Substitutions in a minibinder against a phage ABA sandwich domain

The surface covered by this binder, on a bacterial protein known as phage ABA sandwich domain-containing protein, combines a helical face with adjoining loops. The helices present mostly small and hydrophobic side chains with a scattering of polar and acidic ones, while one loop carries a leucine and a phenylalanine between acidic residues.

Target sequence: MASLSTWYHVSFDDDKIYRDVKPPNGEGWNDQLYWKDIIRVCFKIGEDLFDNDEFYIFTDKQEASYLIPTMADGGADLWGEIINRELFDAELAIKLATGLEGLHCWPEGKL

Starting design, a minibinder of 82 residues: HNPEFRARINLKGRTVDLEVYKIDDTLYGVIASDGIEHIAKAKVIADNDDYRLYQFSLNLTLKDENGELRSKFVIIYYLVLK

This is the structural model for those sequences.
Amino acid sequence: MASLSTWYHVSFDDDKIYRDVKPPNGEGWNDQLYWKDIIRVCFKIGEDLFDNDEFYIFTDKQEASYLIPTMADGGADLWGEIINRELFDAELAIKLATGLEGLHCWPEGKL
Amino acid sequence: HNPEFRARINLKGRTVDLEVYKIDDTLYGVIASDGIEHIAKAKVIADNDDYRLYQFSLNLTLKDENGELRSKFVIIYYLVLK
Repeated sequence: MASLSTWYHVSFDDDKIYRDVKPPNGEGWNDQLYWKDIIRVCFKIGEDLFDNDEFYIFTDKQEASYLIPTMADGGADLWGEIINRELFDAELAIKLATGLEGLHCWPEGKL
Repeated sequence: HNPEFRARINLKGRTVDLEVYKIDDTLYGVIASDGIEHIAKAKVIADNDDYRLYQFSLNLTLKDENGELRSKFVIIYYLVLK
């Protein structure tokens, strides 16, 4: 069973976040975004227990978000750094981990 | 020896228990559901004047409704106020 973490990679440095995605049966792709461009971050808890949880990074450089599965290689590290940079509220992140459901964004309000 | 911290997490009606232990200056989480225990080493993700935040991340083995073992990736926190 090929886990997502074997082909979906995220990483970051002081300035940028990188995605490097090489699906086993498809074409690979990669991109990047700047930390400074981030305007909102959302976390979605899957509706089914075994659905992957994922988060969405929104920037002021494009309308579409960057979707990152939490189980991606480096996904938890990136989520931790988003919290460390205060781009997502730490108290809300802790509450999410204790059983909240649905989609939660920071700053709060309409997307 | 006693845990530093306990939490009970509700994952879609499933109870997942966390106990945090300090062993030789290292924090470990014992995470259990359905009689299956996992151990994860903590990672410090924030450390400032007001608090330190530890993160545990792991593939948690759970039984589905048919009793078959399945995996869910979870992220769990332990917050220490200064």

All structures were computer models, and effects on binding were predicted by evaluating those models, not measured.

At the start, binder Ile45, Leu53 and Tyr77 lay against the target's helices, and binder Lys12, Leu62, Arg70 and Lys72 gathered around the loop bearing target Leu49 and Phe50. Each trial made one substitution in the incumbent, the best binder so far, and was compared with it.

Changing Leu11 to Phe made the design rank far lower. In the binder's first strand, the leucine had only grazed target Leu49. The variant could not be placed reliably on the target, so crowding by the larger ring is only a guess.

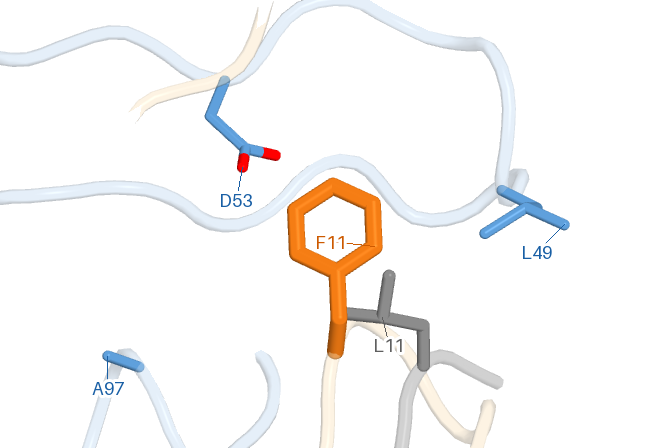
Leu11 to Phe, laid onto the earlier pose, with the old side chain gray, the new one orange, and target Leu49, Asp53 and Ala97 blue. Throughout, dashed lines are the polar contacts of just the one model drawn; a bond that most other predictions lack is treated as absent in the text.

With Ala46 to Met, predicted binding improved. The alanine, in the fifth strand, had scarcely reached target Asn84, whereas methionine lay against both Ile83 and Asn84. The backbone of binder Ile45 also gained a hydrogen bond to Asn84, although binder Leu79 lost contact with target Ile94. The longer, flexible side chain probably covered helical surface that alanine left open. This variant became the incumbent.

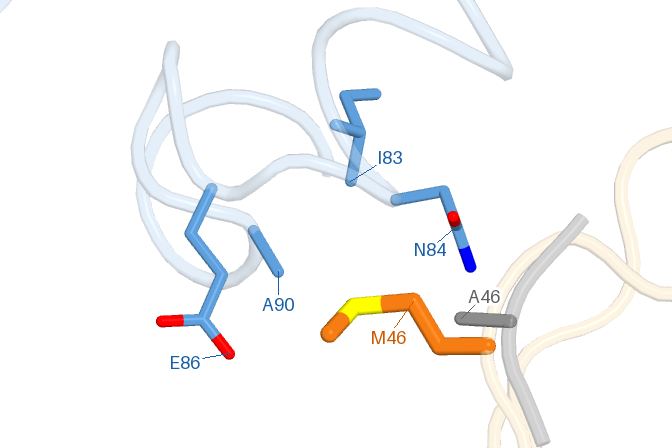
Ala46 to Met beside target Ile83, Asn84, Glu86 and Ala90.

Ile45 to Gln greatly reduced predicted binding. This fifth-strand isoleucine had rested on target Gly80 and Ile83. Glutamine hydrogen-bonded to Asn84 and the Gly80 backbone but gave up Ile83, and binder Tyr77 lost its hydrogen bond to target Trp79. New polar contacts apparently could not replace the hydrophobic fit, and Ile45 stayed.

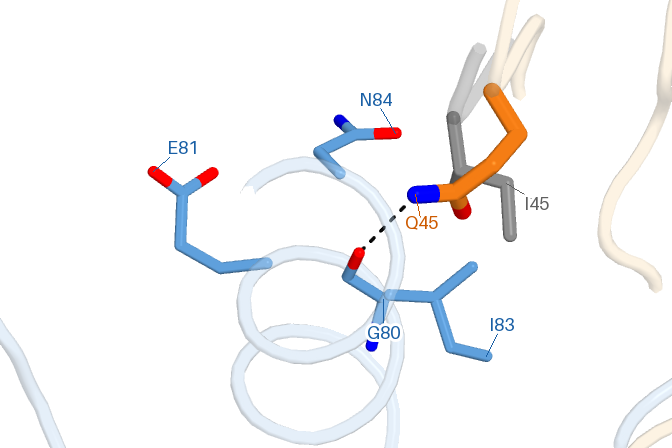
Ile45 to Gln with target Gly80, Glu81, Ile83 and Asn84.

The Lys12 to Met variant was predicted to bind more weakly. From a binder loop, lysine had donated hydrogen bonds to the backbone of target Gly46 and Glu47. Methionine kept contact with target Leu49 and made a main-chain hydrogen bond to Ala97, but its side chain has no donor for the target loop, which likely explains the loss.

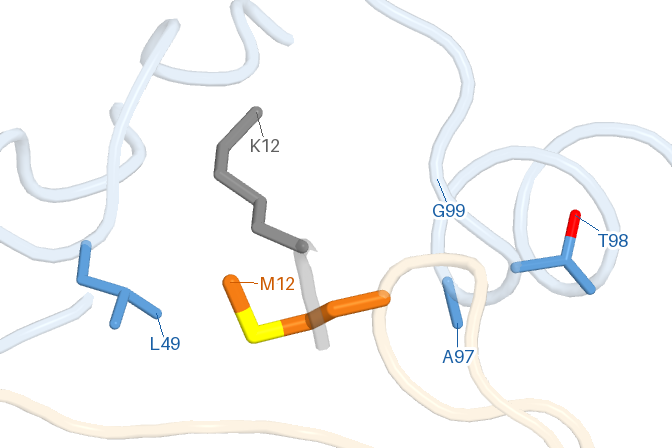
Lys12 to Met, with the old binder laid onto the new pose, near target Leu49, Ala97, Thr98 and Gly99.

On changing Met46 to Arg, the modelled interface deteriorated. Arginine still touched target Ile83 and Asn84 and added a salt bridge to Glu86, and binder Lys12 gained one to target Glu101. However, the hydrogen bond from the binder's Ile45 backbone to Asn84 disappeared. Exposed charge pairs compete with water and may have been worth less than the arrangement methionine supported.

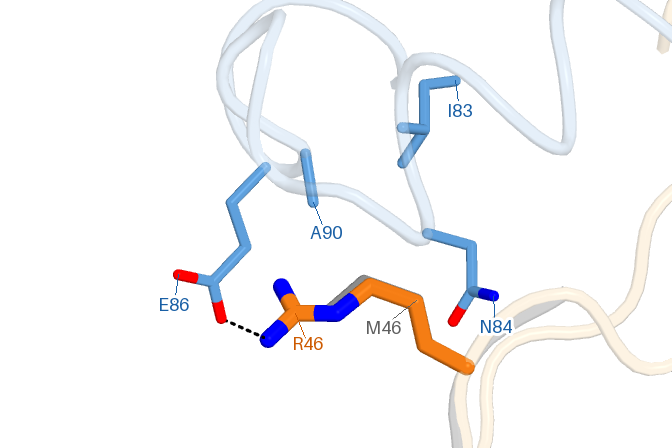
Met46 to Arg among target Ile83, Asn84, Glu86 and Ala90.

Ile45 to Trp ranked far below the incumbent. No dependable binding geometry emerged, leaving no new contacts to inspect. Isoleucine had sat over target Gly80, where the absence of a side chain lets a partner approach the helix closely, and an indole may be too bulky for that spacing.

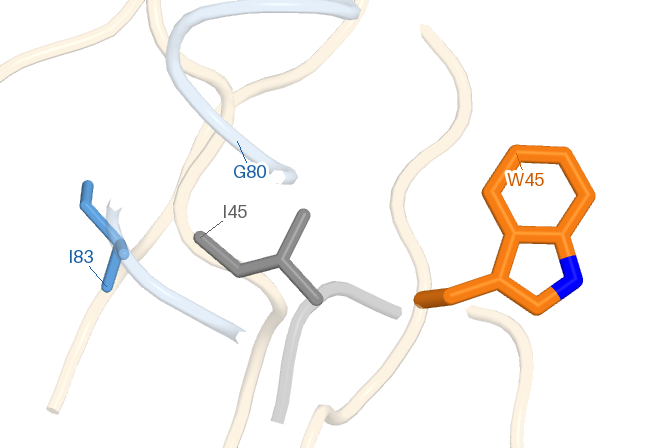
Ile45 to Trp, superimposed on the earlier pose, with target Gly80 and Ile83.

Leu53 to Phe, in the sixth strand, was predicted to destabilize the complex. Leucine had contacted target Ile94, and the ring reached Ile83 and Ala90 as well. Yet binder Ile45 lost its backbone hydrogen bond to target Asn84, and binder Tyr77 came away from target Ala97, suggesting that the added bulk disturbed its neighbours.

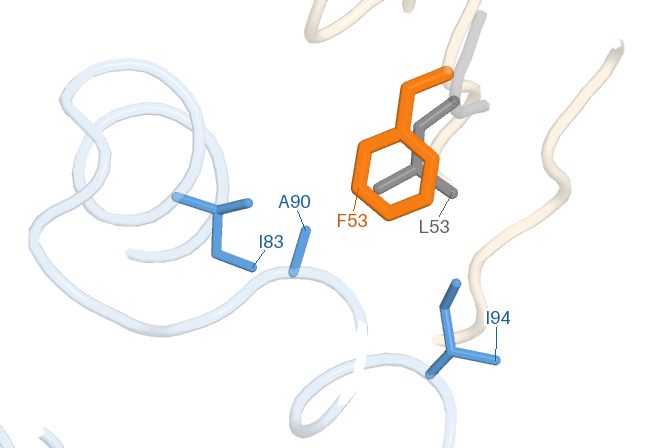
Leu53 to Phe against target Ile83, Ala90 and Ile94.

Ile76 to Phe, in the seventh strand, ranked higher. Isoleucine had made no consistent contact with the target, and phenylalanine only brushed target Ala97, while binder Lys12 gained a salt bridge to target Glu101. The direct contacts explain little, though the ring may have adjusted the binder's own packing. Phe76 joined Met46 in the incumbent.

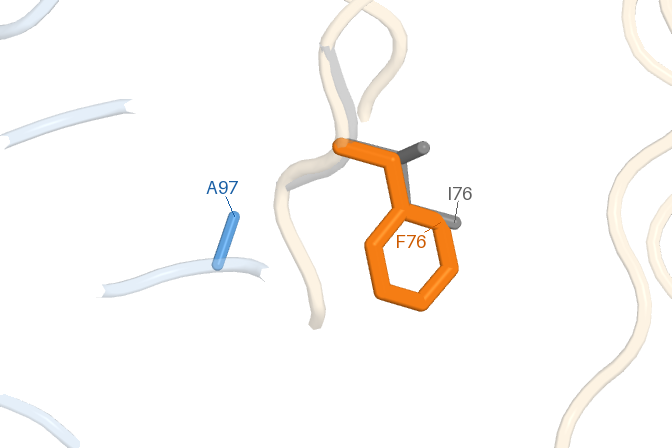
Ile76 to Phe near target Ala97.

Predicted binding was essentially unchanged by Ser71 to Thr. Both versions of this seventh-strand residue merely skimmed target Phe50, so the extra methyl group seemed to find nothing to do. Serine was retained.

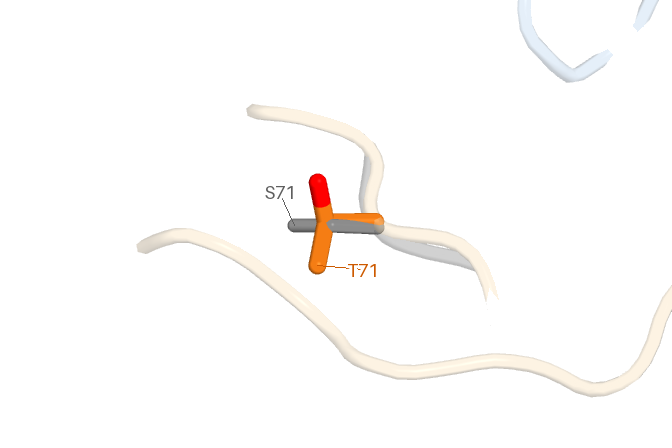
Ser71 to Thr, with no target residue near enough to draw.

Asn10 to Thr ranked about level with the incumbent and was not kept. Threonine generally suits a strand, but at this first-strand position it made the same marginal contact as asparagine with target Thr98 and Gly99.

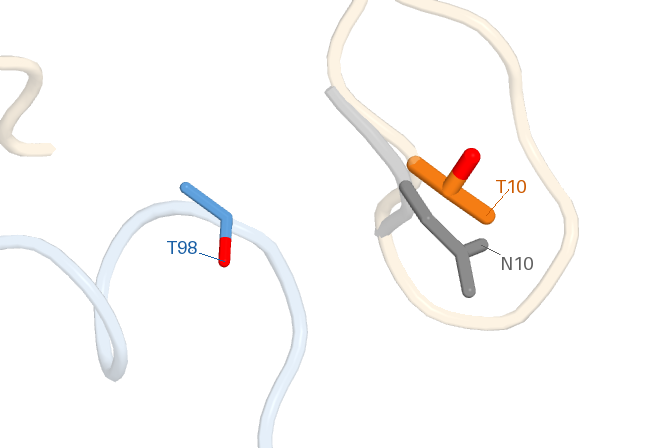
Asn10 to Thr beside target Thr98.

With Leu53 to Tyr, the design was predicted to bind much more weakly. Tyrosine extended the leucine's contact with target Ile94 to Ile83 and Ala90, and hydrogen-bonded to the Ala90 backbone. As with phenylalanine, the bond between the binder's Ile45 backbone and target Asn84 was lost. Both results suggest that an aromatic ring here touches more surface at the expense of the neighbouring strand's fit.

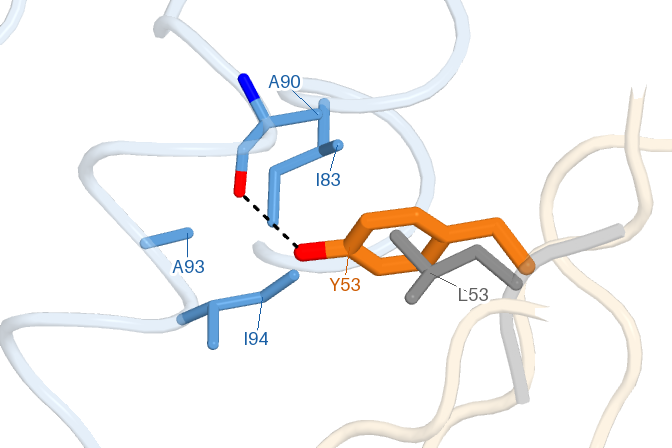
Leu53 to Tyr with target Ile83, Ala90, Ala93 and Ile94.

Leu79 to Arg was predicted to stabilize the complex. In the incumbent, this seventh-strand leucine was again touching target Ile94. Arginine preserved that contact and added a salt bridge to target Glu91, while binder Tyr77 picked up target Ala93. Its aliphatic stem and charged tip plausibly suited a hydrophobic patch with an acid beside it. Arg79 was carried forward with Met46 and Phe76.

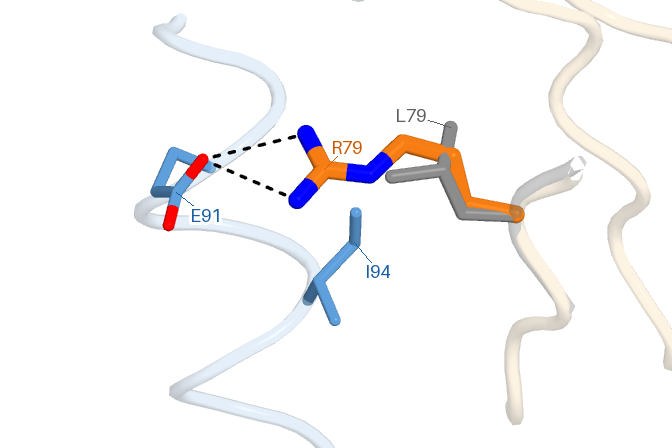
Leu79 to Arg alongside target Glu91 and Ile94.

The substitution of Gly29 to Val reduced predicted binding. Neither residue, in the third strand, had a persistent contact with the target, but binder Met46 lost touch with target Asn84. Adding a branched side chain where there had been none may have distorted the binder, although the contacts cannot establish this.

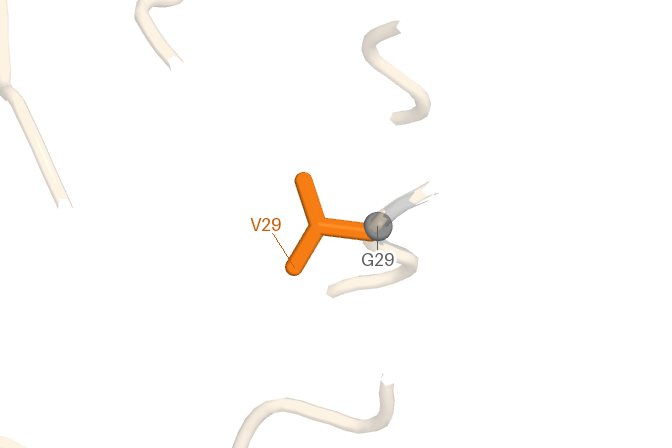
Gly29 to Val, with no target residue within drawing distance.

Asn10 to Gln left the ranking about where it was. The longer amide remained at the fringe of target Thr98 and Gly99, and asparagine stayed. Binder Met46 lost its contact with target Asn84 here too, so that loss alone probably did not account for the Gly29 result.

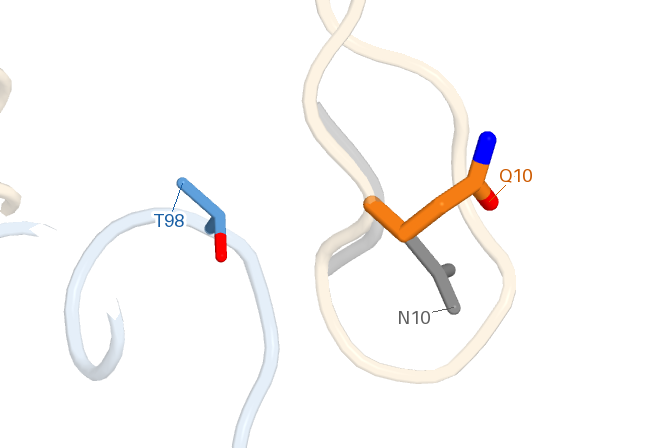
Asn10 to Gln next to target Thr98.

The modelled interface deteriorated sharply with Tyr77 to Trp. From the seventh strand, tyrosine had hydrogen-bonded to target Trp79 while nestling among Ile83, Ala93, Ile94 and Ala97. Tryptophan kept much of the packing but lost the hydrogen bond and Ala97, and binder Ile9 parted from target Thr98. The site appears to suit a single ring tipped with a hydroxyl.

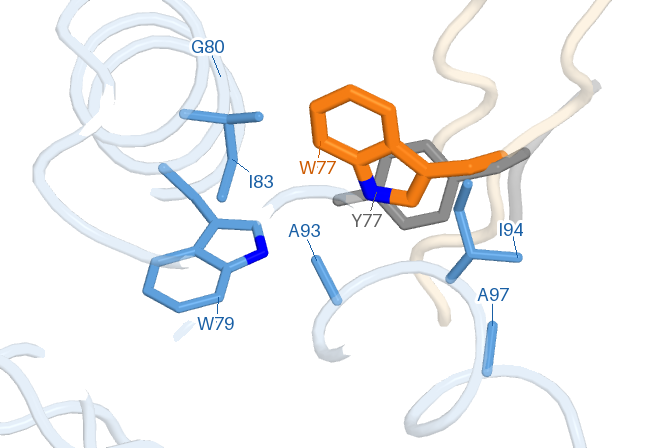
Tyr77 to Trp amid target Trp79, Gly80, Ile83, Ala93, Ile94 and Ala97.

Asp24 to Ser made no appreciable difference to predicted binding and was not adopted. Neither residue in this binder loop engaged the target steadily. Elsewhere, binder Lys41 replaced Lys43 as the salt-bridge partner of target Asp77 and some packing shifted, apparently with little net effect.

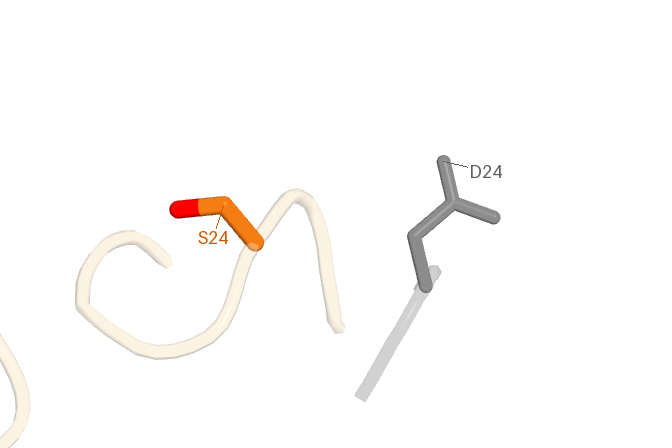
Asp24 to Ser, with the old binder laid onto the new pose and no target residue close enough to show.

Ser71 to Thr, tried again with Arg79 now present, ranked about the same as the incumbent. Either side chain still had only a glancing contact with target Phe50, and serine remained.

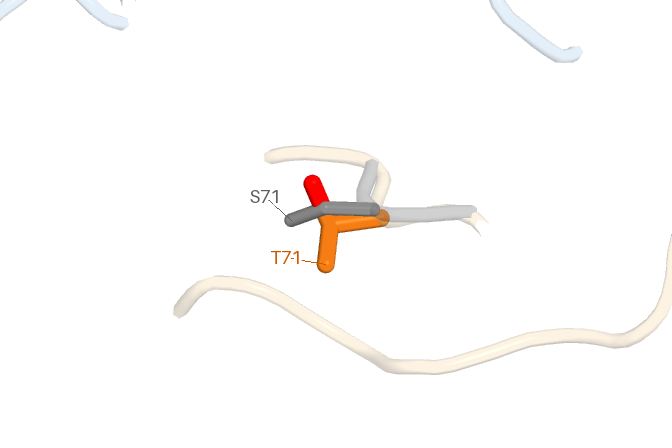
Ser71 to Thr, with no target residue close enough to appear.

Changing Arg70 to Pro was predicted to destabilize the complex severely. In the seventh strand, arginine had lain against target Phe50, and proline touched both Phe50 and Leu49. Farther away, binder Lys12 lost its hydrogen bonds to target Gly46 and Glu47, while the backbone of binder Lys12 and Gly13 bonded to target Ala97 and Thr98. Proline lacks an amide hydrogen and restricts the backbone, so it may have bent the strand and altered how the binder sat.

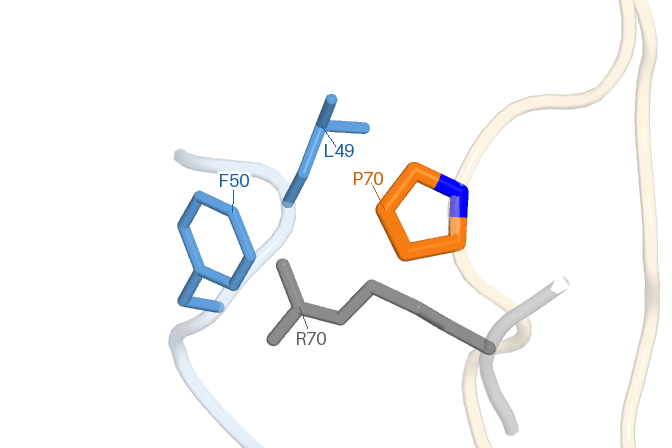
Arg70 to Pro by target Leu49 and Phe50.

Phe73 to Leu ranked lower. The seventh-strand ring had spanned target Thr70, Met71 and Ala76, and leucine no longer reached Ala76. Binder Ile9, Lys12 and Arg14 also lost packing against target Thr98, Glu101 and Leu49, respectively. A smaller hydrophobic side chain seemingly underfilled the site, and Phe73 stayed.

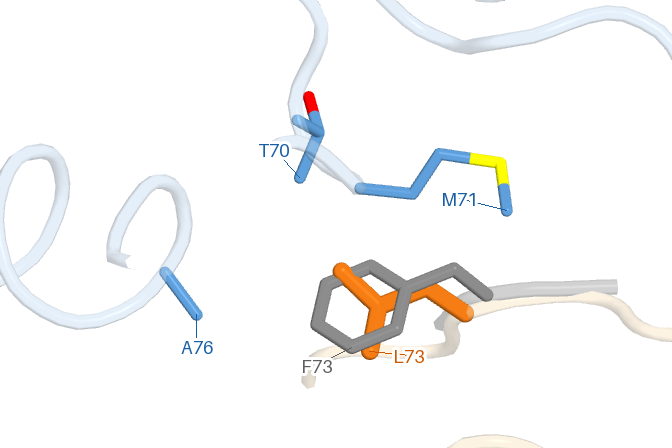
Phe73 to Leu with target Thr70, Met71 and Ala76.

The best design overall combined Ala46 to Met, Ile76 to Phe and Leu79 to Arg. It ranked far higher than the starting design, and its interface was predicted with confidence.

Final sequence: HNPEFRARINLKGRTVDLEVYKIDDTLYGVIASDGIEHIAKAKVIMDNDDYRLYQFSLNLTLKDENGELRSKFVIFYYRVLK

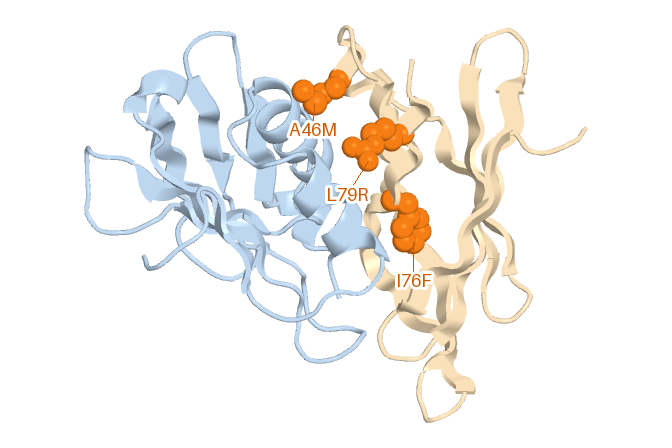
The whole final complex, with the target pale blue, the binder pale orange, and side chains that differ from the start as orange spheres.

Against this target's helices, the predictions favor closely fitted, largely hydrophobic side chains: binder Ile45 over target Gly80 and Ile83, binder Met46 along target Ile83 and Asn84, and binder Leu53 on target Ile94. They favor binder Tyr77, which combines packing with a hydrogen bond to target Trp79, and the full ring of binder Phe73 across target Thr70, Met71 and Ala76. Arginine is preferred to leucine at binder position 79, where it can pair with target Glu91 while still covering Ile94, and phenylalanine to isoleucine at binder position 76, perhaps for an indirect reason. At the target's acidic loop, the preferred models have binder Lys12 and Lys72 donating hydrogen bonds to the backbone, though only Lys12 was tested.

The predictions argue against glutamine or tryptophan at binder position 45, arginine at 46, aromatic rings at 11 and 53, a larger ring at 77, valine at 29 and proline at 70. Modest changes at the peripheral positions 10, 24 and 71 offered no predicted gain. Extra contacts alone were a poor guide: the models favor additions that leave intact the binder's hydrogen bonds to target Trp79, Asn84 and the backbone of the acidic loop.